Variants of a minibinder against human cadherin-related family member 3

The starting design is an 81-residue minibinder that lays its first strand alongside a strand in a cadherin domain of human cadherin-related family member 3, with two helices and a loop also touching the target. All structures and effects on binding described here are computed predictions, not laboratory measurements.

Target: QKFTFSIMVPERTAKGTLLLDLNKFCFDDDSEAPNNRFNFTMPSGVGSGSRFLQDPAGSGKIVLIGDLDYENPSNLAAGNKYTVIIQVQDVAPPYYKNNVYVYILTSPENEFPLIFDRPSY

Starting design: SINFTFVYFKAEDVSEKEGERVFRYFLEQARRLLRRAETRRERRFLRRQIRELKRQYRENFKRPGKWTFTAPLPLVGASEQ

The two are predicted to dock like this:
Amino acid sequence: QKFTFSIMVPERTAKGTLLLDLNKFCFDDDSEAPNNRFNFTMPSGVGSGSRFLQDPAGSGKIVLIGDLDYENPSNLAAGNKYTVIIQVQDVAPPYYKNNVYVYILTSPENEFPLIFDRPSY
Amino acid sequence: SINFTFVYFKAEDVSEKEGERVFRYFLEQARRLLRRAETRRERRFLRRQIRELKRQYRENFKRPGKWTFTAPLPLVGASEQ
């Protein structure tokens, strides 16, 4: 099973902001999953590592640590698009692993209402 | 103005129970944003998003095992929202 997220994050979002908590989307065979049922591994050195990490490590909580200013030259060079890949492992037998793909797009702050006024699939 | 991400979620080989759990989470978060909304424009937008989320949930029953949602999620950070 494979989960994919595409998230639009405003360019002025403060560093330290929690962007996504993967624990809300992980599910075992019962509704009583313990809080530490899953381990989340994010590879270091992926092109997104200067901007995103897990905090705490292994927690599944993706936090912003870098500047997303839409007009910053390094952000423009990346196209204001980033990919974060997180391996989710169930810590109970049979220890299944899955990759979660998180595509992060920066939205200009002033265009936020226009983007959200029209549903898009 | 309220501070949120806009999320497109896709999952495959997901049970109805798992899909309902994800829907309930998105719905809860959208309702939290609606309670925090400060303007009529923000409230109108969020009510539309809740309606669309419910429509998307119904559409997912037409494609068993494939679940998609588009919904806002609140931003939570070290600074205040």

Binder residues Phe6, Tyr8, Lys10 and Glu12 form backbone hydrogen bonds with target Met8, Ser6, Thr4 and Lys2, respectively. Between them, binder Val7 rests on target Ile7, while binder Phe9 meets target Phe3, Phe5 and Phe25. The first helix covers target Phe25 and Phe27, and the second reaches target Phe116 and Asp117. Below, residues belong to the binder unless marked as the target's.

Given F6M and Y8S together, the model expects better binding than the starting design, and this mutant becomes the baseline. Both strand positions keep their backbone hydrogen bonds but give up aromatic packing, on target Phe116 and Ser6 respectively. Nearby, Thr5 gains a hydrogen bond to the backbone of target Met8. The rings appear dispensable, although neither mutation can be credited alone.

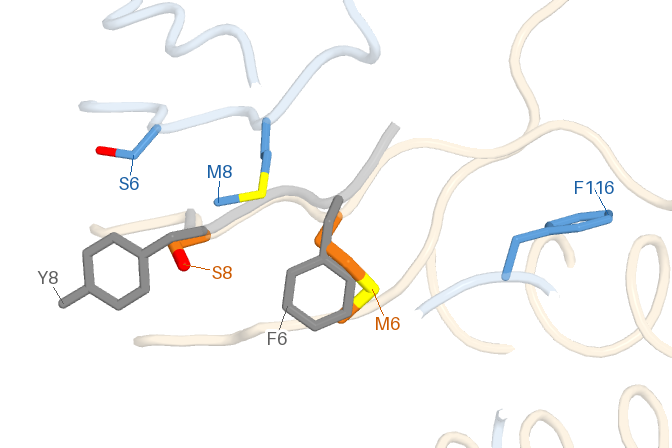
F6M and Y8S, with old side chains in gray, new ones in orange, and target Ser6, Met8 and Phe116 in blue. Each close-up shows one of several predicted models, with close polar atoms joined by dashes; the text goes by what most predictions agree on, which may be fewer bonds.

With I2F and A11W, the binder is predicted to bind less readily, so the baseline stands. Loop residue Ile2 has no stable contact, whereas Phe2 lies against target Asn110 through Pro113. On the strand, Trp11 keeps alanine's contact with target Phe3 and also reaches target Phe27. The binder shifts on the target, suggesting that one or both rings fit only by disturbing the original arrangement.

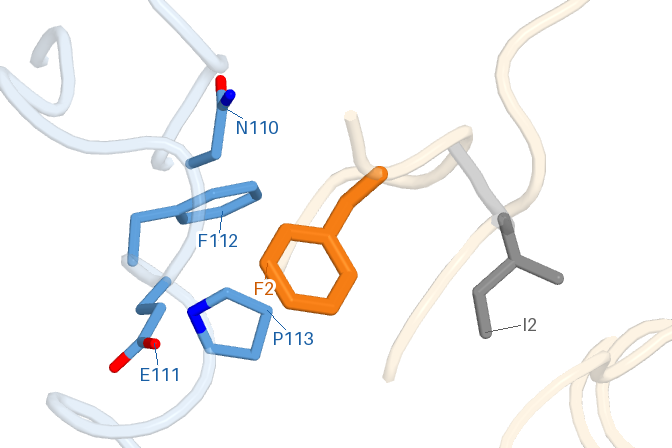
I2F beside target Asn110, Glu111, Phe112 and Pro113, with the old binder superimposed on the new pose.

According to the model, N3H likely has little effect on binding, and it is not kept. Neither asparagine nor histidine holds a steady target contact from this loop position, which may explain the indifference.

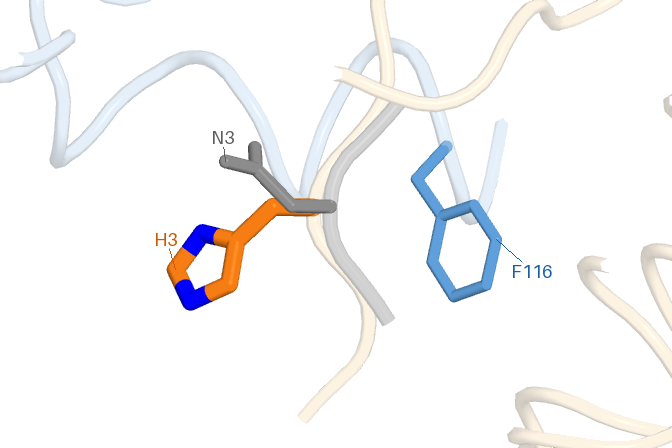
N3H, shown with target Phe116.

Carrying S8K, the binder is predicted to be slightly stronger than the baseline, which it replaces. Lys8 makes the same backbone hydrogen bond to target Ser6 as serine does, while Phe45 in the second helix regains contact with target Phe116. The contacts at position 8 itself do not explain the small gain.

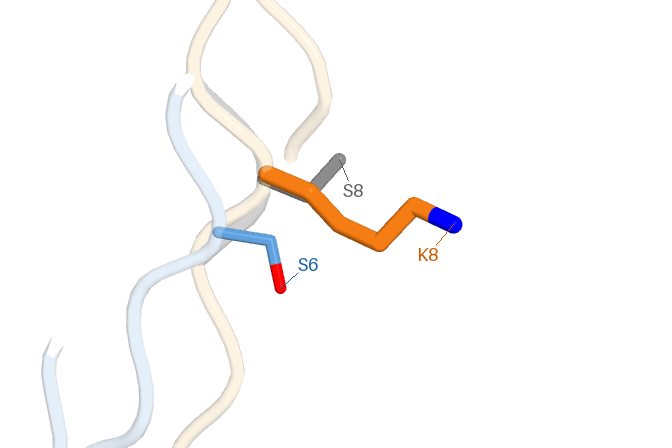
S8K beside target Ser6.

Engagement of the target by the A11I mutant is predicted to wane sharply, and alanine stays. Ile11 still touches target Phe3 and adds target Gln1, but neighboring Glu12 loses its backbone hydrogen bond to target Lys2. A bulkier side chain may pry apart the end of the strand pairing, a reading that also fits the mutant containing Trp11.

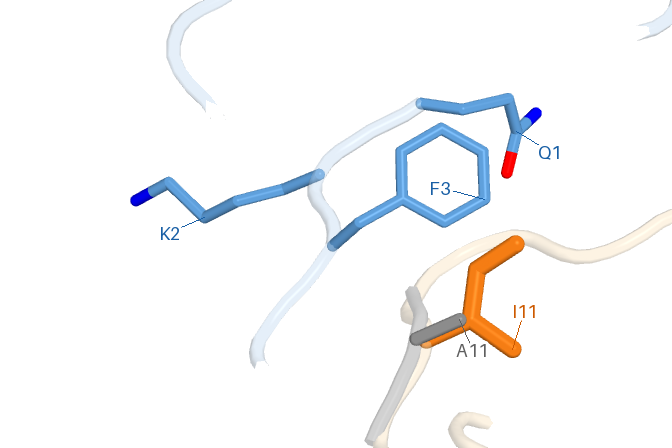
A11I beside target Gln1, Lys2 and Phe3.

Given V7S and K10Q, the model expects diminished binding, and both are dropped. Val7 sits against target Ile7, which the smaller, polar serine only grazes. Gln10 preserves the backbone bond to target Thr4, but Glu12 again separates from target Lys2. Lost hydrophobic packing at position 7 is a plausible cause, though the pair does not isolate it.

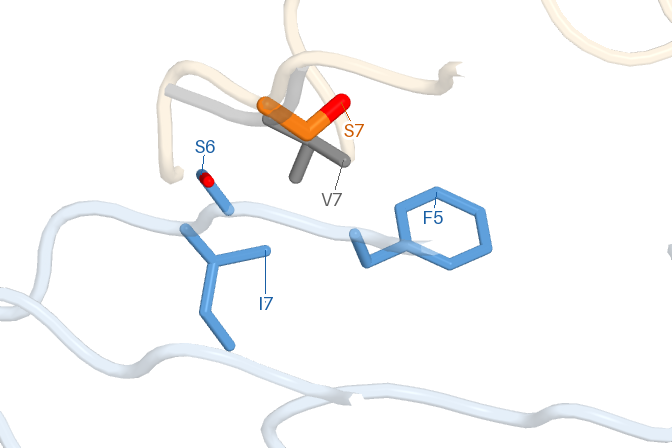
V7S beside target Phe5, Ser6 and Ile7.

With K10T, the binder is predicted to bind much as before, so lysine is retained. Threonine maintains the hydrogen bond to target Thr4, which involves only backbone atoms. This tolerance hints that V7S is the more damaging half of the preceding pair.

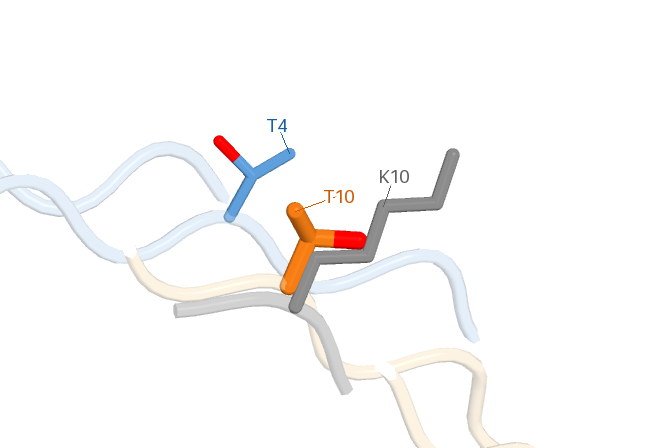
K10T beside target Thr4.

From what the model says, T5A likely enhances binding, and it joins the baseline. On the first strand, Thr5 hydrogen bonds to the backbone of target Met8, whereas Ala5 nestles against target Val9. Phe45 also gains contact with target Ile115. A small nonpolar group seems to suit this hydrophobic spot well enough to outweigh the lost hydrogen bond.

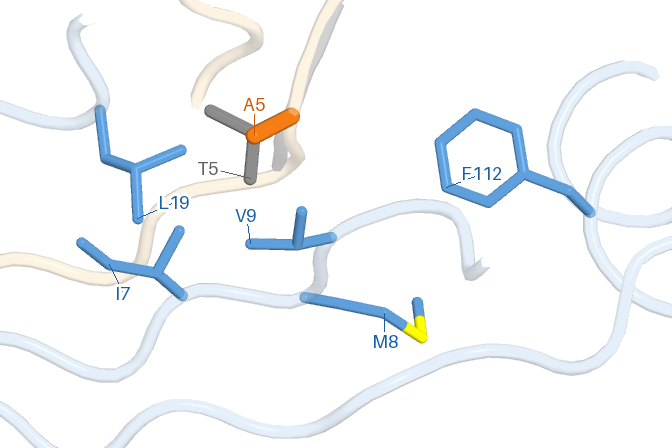
T5A among target Ile7, Met8, Val9, Leu19 and Phe112.

Carrying Y25D and E52N, the binder is expected to be far weaker than the baseline, and neither is kept. In the first helix, Tyr25 covers target Lys24 and Phe25; Asp25 forms a salt bridge with that lysine but leaves the phenylalanine. In the second helix, Asn52 loses glutamate's contact with target Ser120. The salt bridge may be a poor substitute for aromatic packing, although E52N could share responsibility.

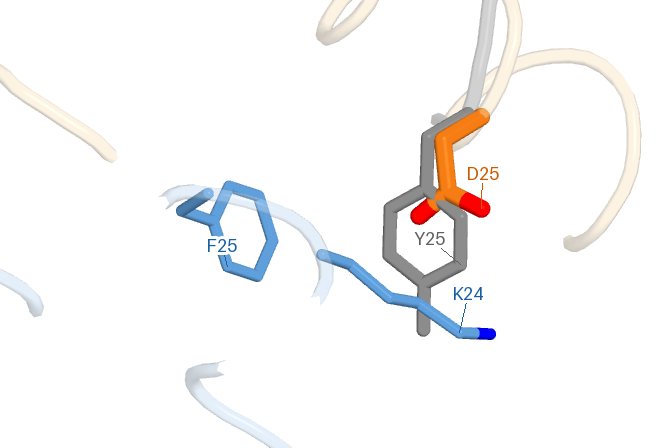
Y25D beside target Lys24 and Phe25.

Modeled engagement by the K8Y mutant persists essentially unchanged, and Lys8 remains. Tyrosine keeps the backbone bond to target Ser6 and restores packing against it. Elsewhere, Arg21 gains a salt bridge to target Asp29 while Arg41 loses one to target Asp117, changes that may offset each other.

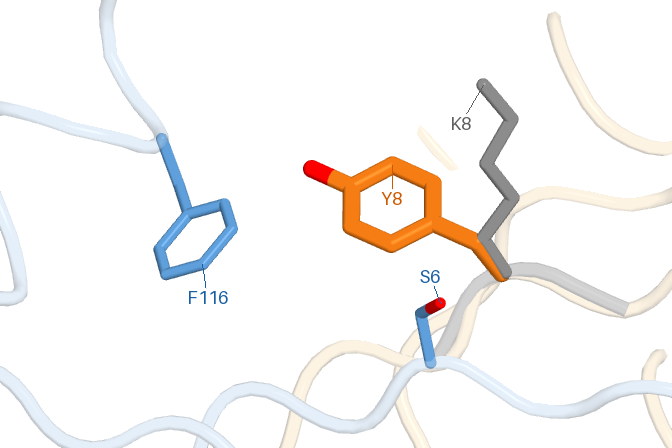
K8Y, shown with target Ser6 and Phe116.

Given K8I, the model expects largely unaltered binding, and the baseline holds. Isoleucine, like lysine, pairs with target Ser6 through its backbone. Because charged, aromatic and aliphatic residues fare alike here, lysine's slight edge over serine is unlikely to depend on charge.

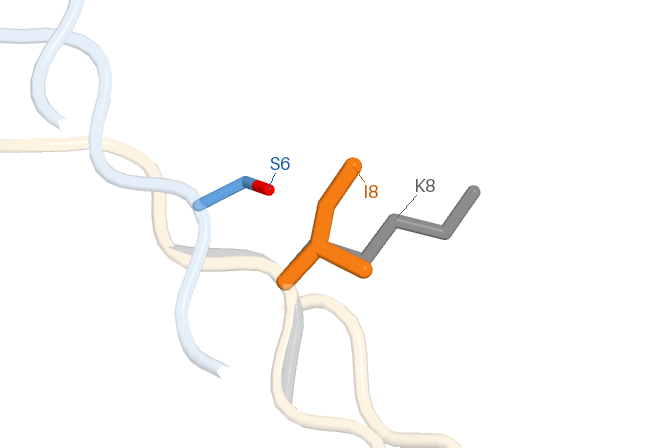
K8I beside target Ser6.

With A78N, the binder is predicted to bind about as readily as before, and the mutation is left out. Ala78, in the terminal loop, only brushes target Gly16, whereas asparagine hydrogen bonds to the backbone and side chain of target Asp55. Such bonds may do little more than replace bonds to water, and the second helix loses contacts at the same time.

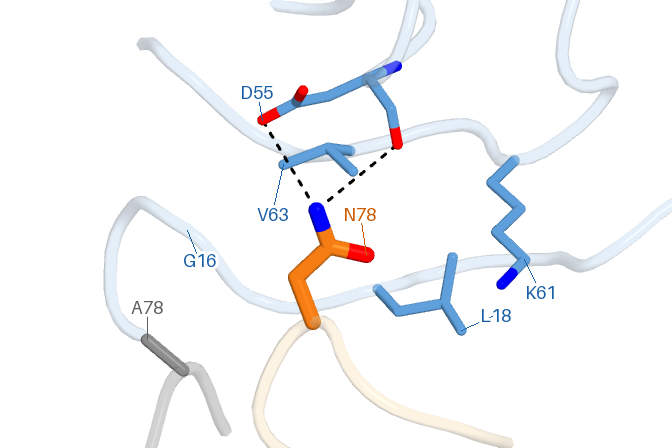
A78N with target Gly16, Leu18, Asp55, Lys61 and Val63, the old binder superimposed on the new pose.

By the model's account, E18Q likely makes little difference to binding, so glutamate stays. Glu18, in the first helix, rests on target Phe27 and hydrogen bonds to target Gln1, but lies near the like charge of target Asp29. Glutamine touches target Phe27 and Asp29 without that repulsion, yet loses the hydrogen bond, plausibly an even trade.

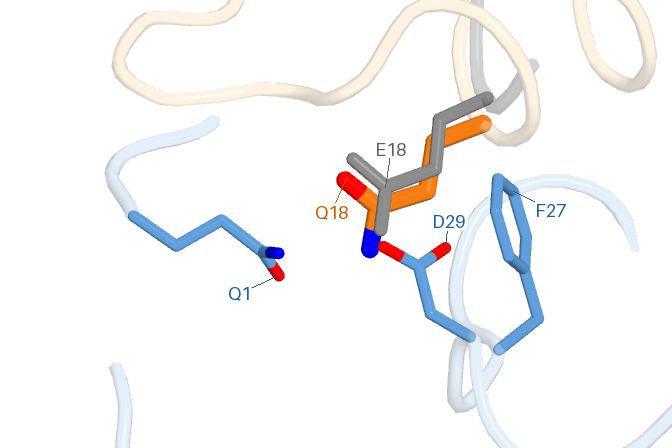
E18Q beside target Gln1, Phe27 and Asp29.

Carrying E52R, the binder is expected to be about as strong as the baseline, which is retained. Glu52 leans on target Ser120, while arginine contacts target Pro119 and hydrogen bonds to its backbone. Other second-helix contacts with target Ile115 through Asp117 lapse. Either charge appears acceptable at this position.

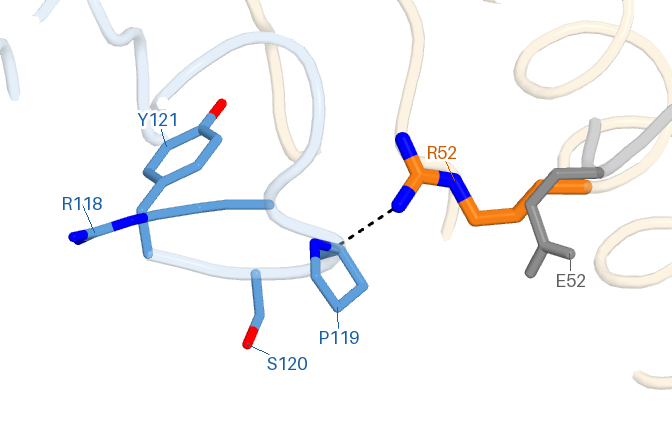
E52R beside target Arg118, Pro119, Ser120 and Tyr121.

Engagement by the D13P mutant is predicted to fall steeply, and Asp13 is kept. Both residues merely skim target Gln1, so direct contacts do not explain the loss. Proline restricts the backbone and may distort the loop between the first strand and first helix, consistent with Val22 losing contact with target Phe25.

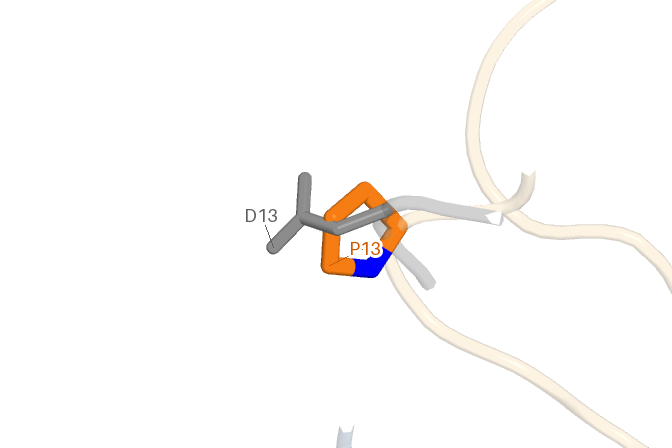
D13P, with no target residue near enough to be drawn.

The best design in the series carries T5A, F6M and Y8K relative to the start, the last by way of serine. Its predicted binding is far better than that of the starting design, and its interface is modeled with confidence.

Final design: SINFAMVKFKAEDVSEKEGERVFRYFLEQARRLLRRAETRRERRFLRRQIRELKRQYRENFKRPGKWTFTAPLPLVGASEQ

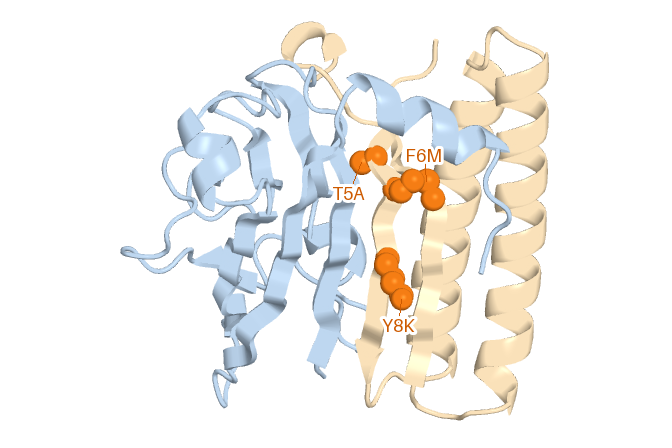
The final complex, with the target in pale blue, the binder in pale orange and side chains that differ from the start as orange spheres.

For this target, the predictions favor a binder strand whose positions 6, 8, 10 and 12 pair by backbone with target Met8, Ser6, Thr4 and Lys2. Methionine serves at position 6, and positions 8 and 10 accept varied side chains. The alternating positions appear more selective, favoring alanine at 5 and 11 and probably a hydrophobic residue at 7. Phe9, Val22, Tyr25 and Phe26 supply nonpolar cover around target Phe25, Phe4 and Phe45 do so around target Phe116, and Leu75 and Val76 hold the region around target Leu18, though of these only Tyr25 is varied.

Extra polar contacts at positions 52 and 78 bring no clear predicted benefit. The predictions argue against bulk at position 11 and proline at 13 and, less certainly because the mutations come in pairs, against small polar or charged replacements for Val7 and Tyr25.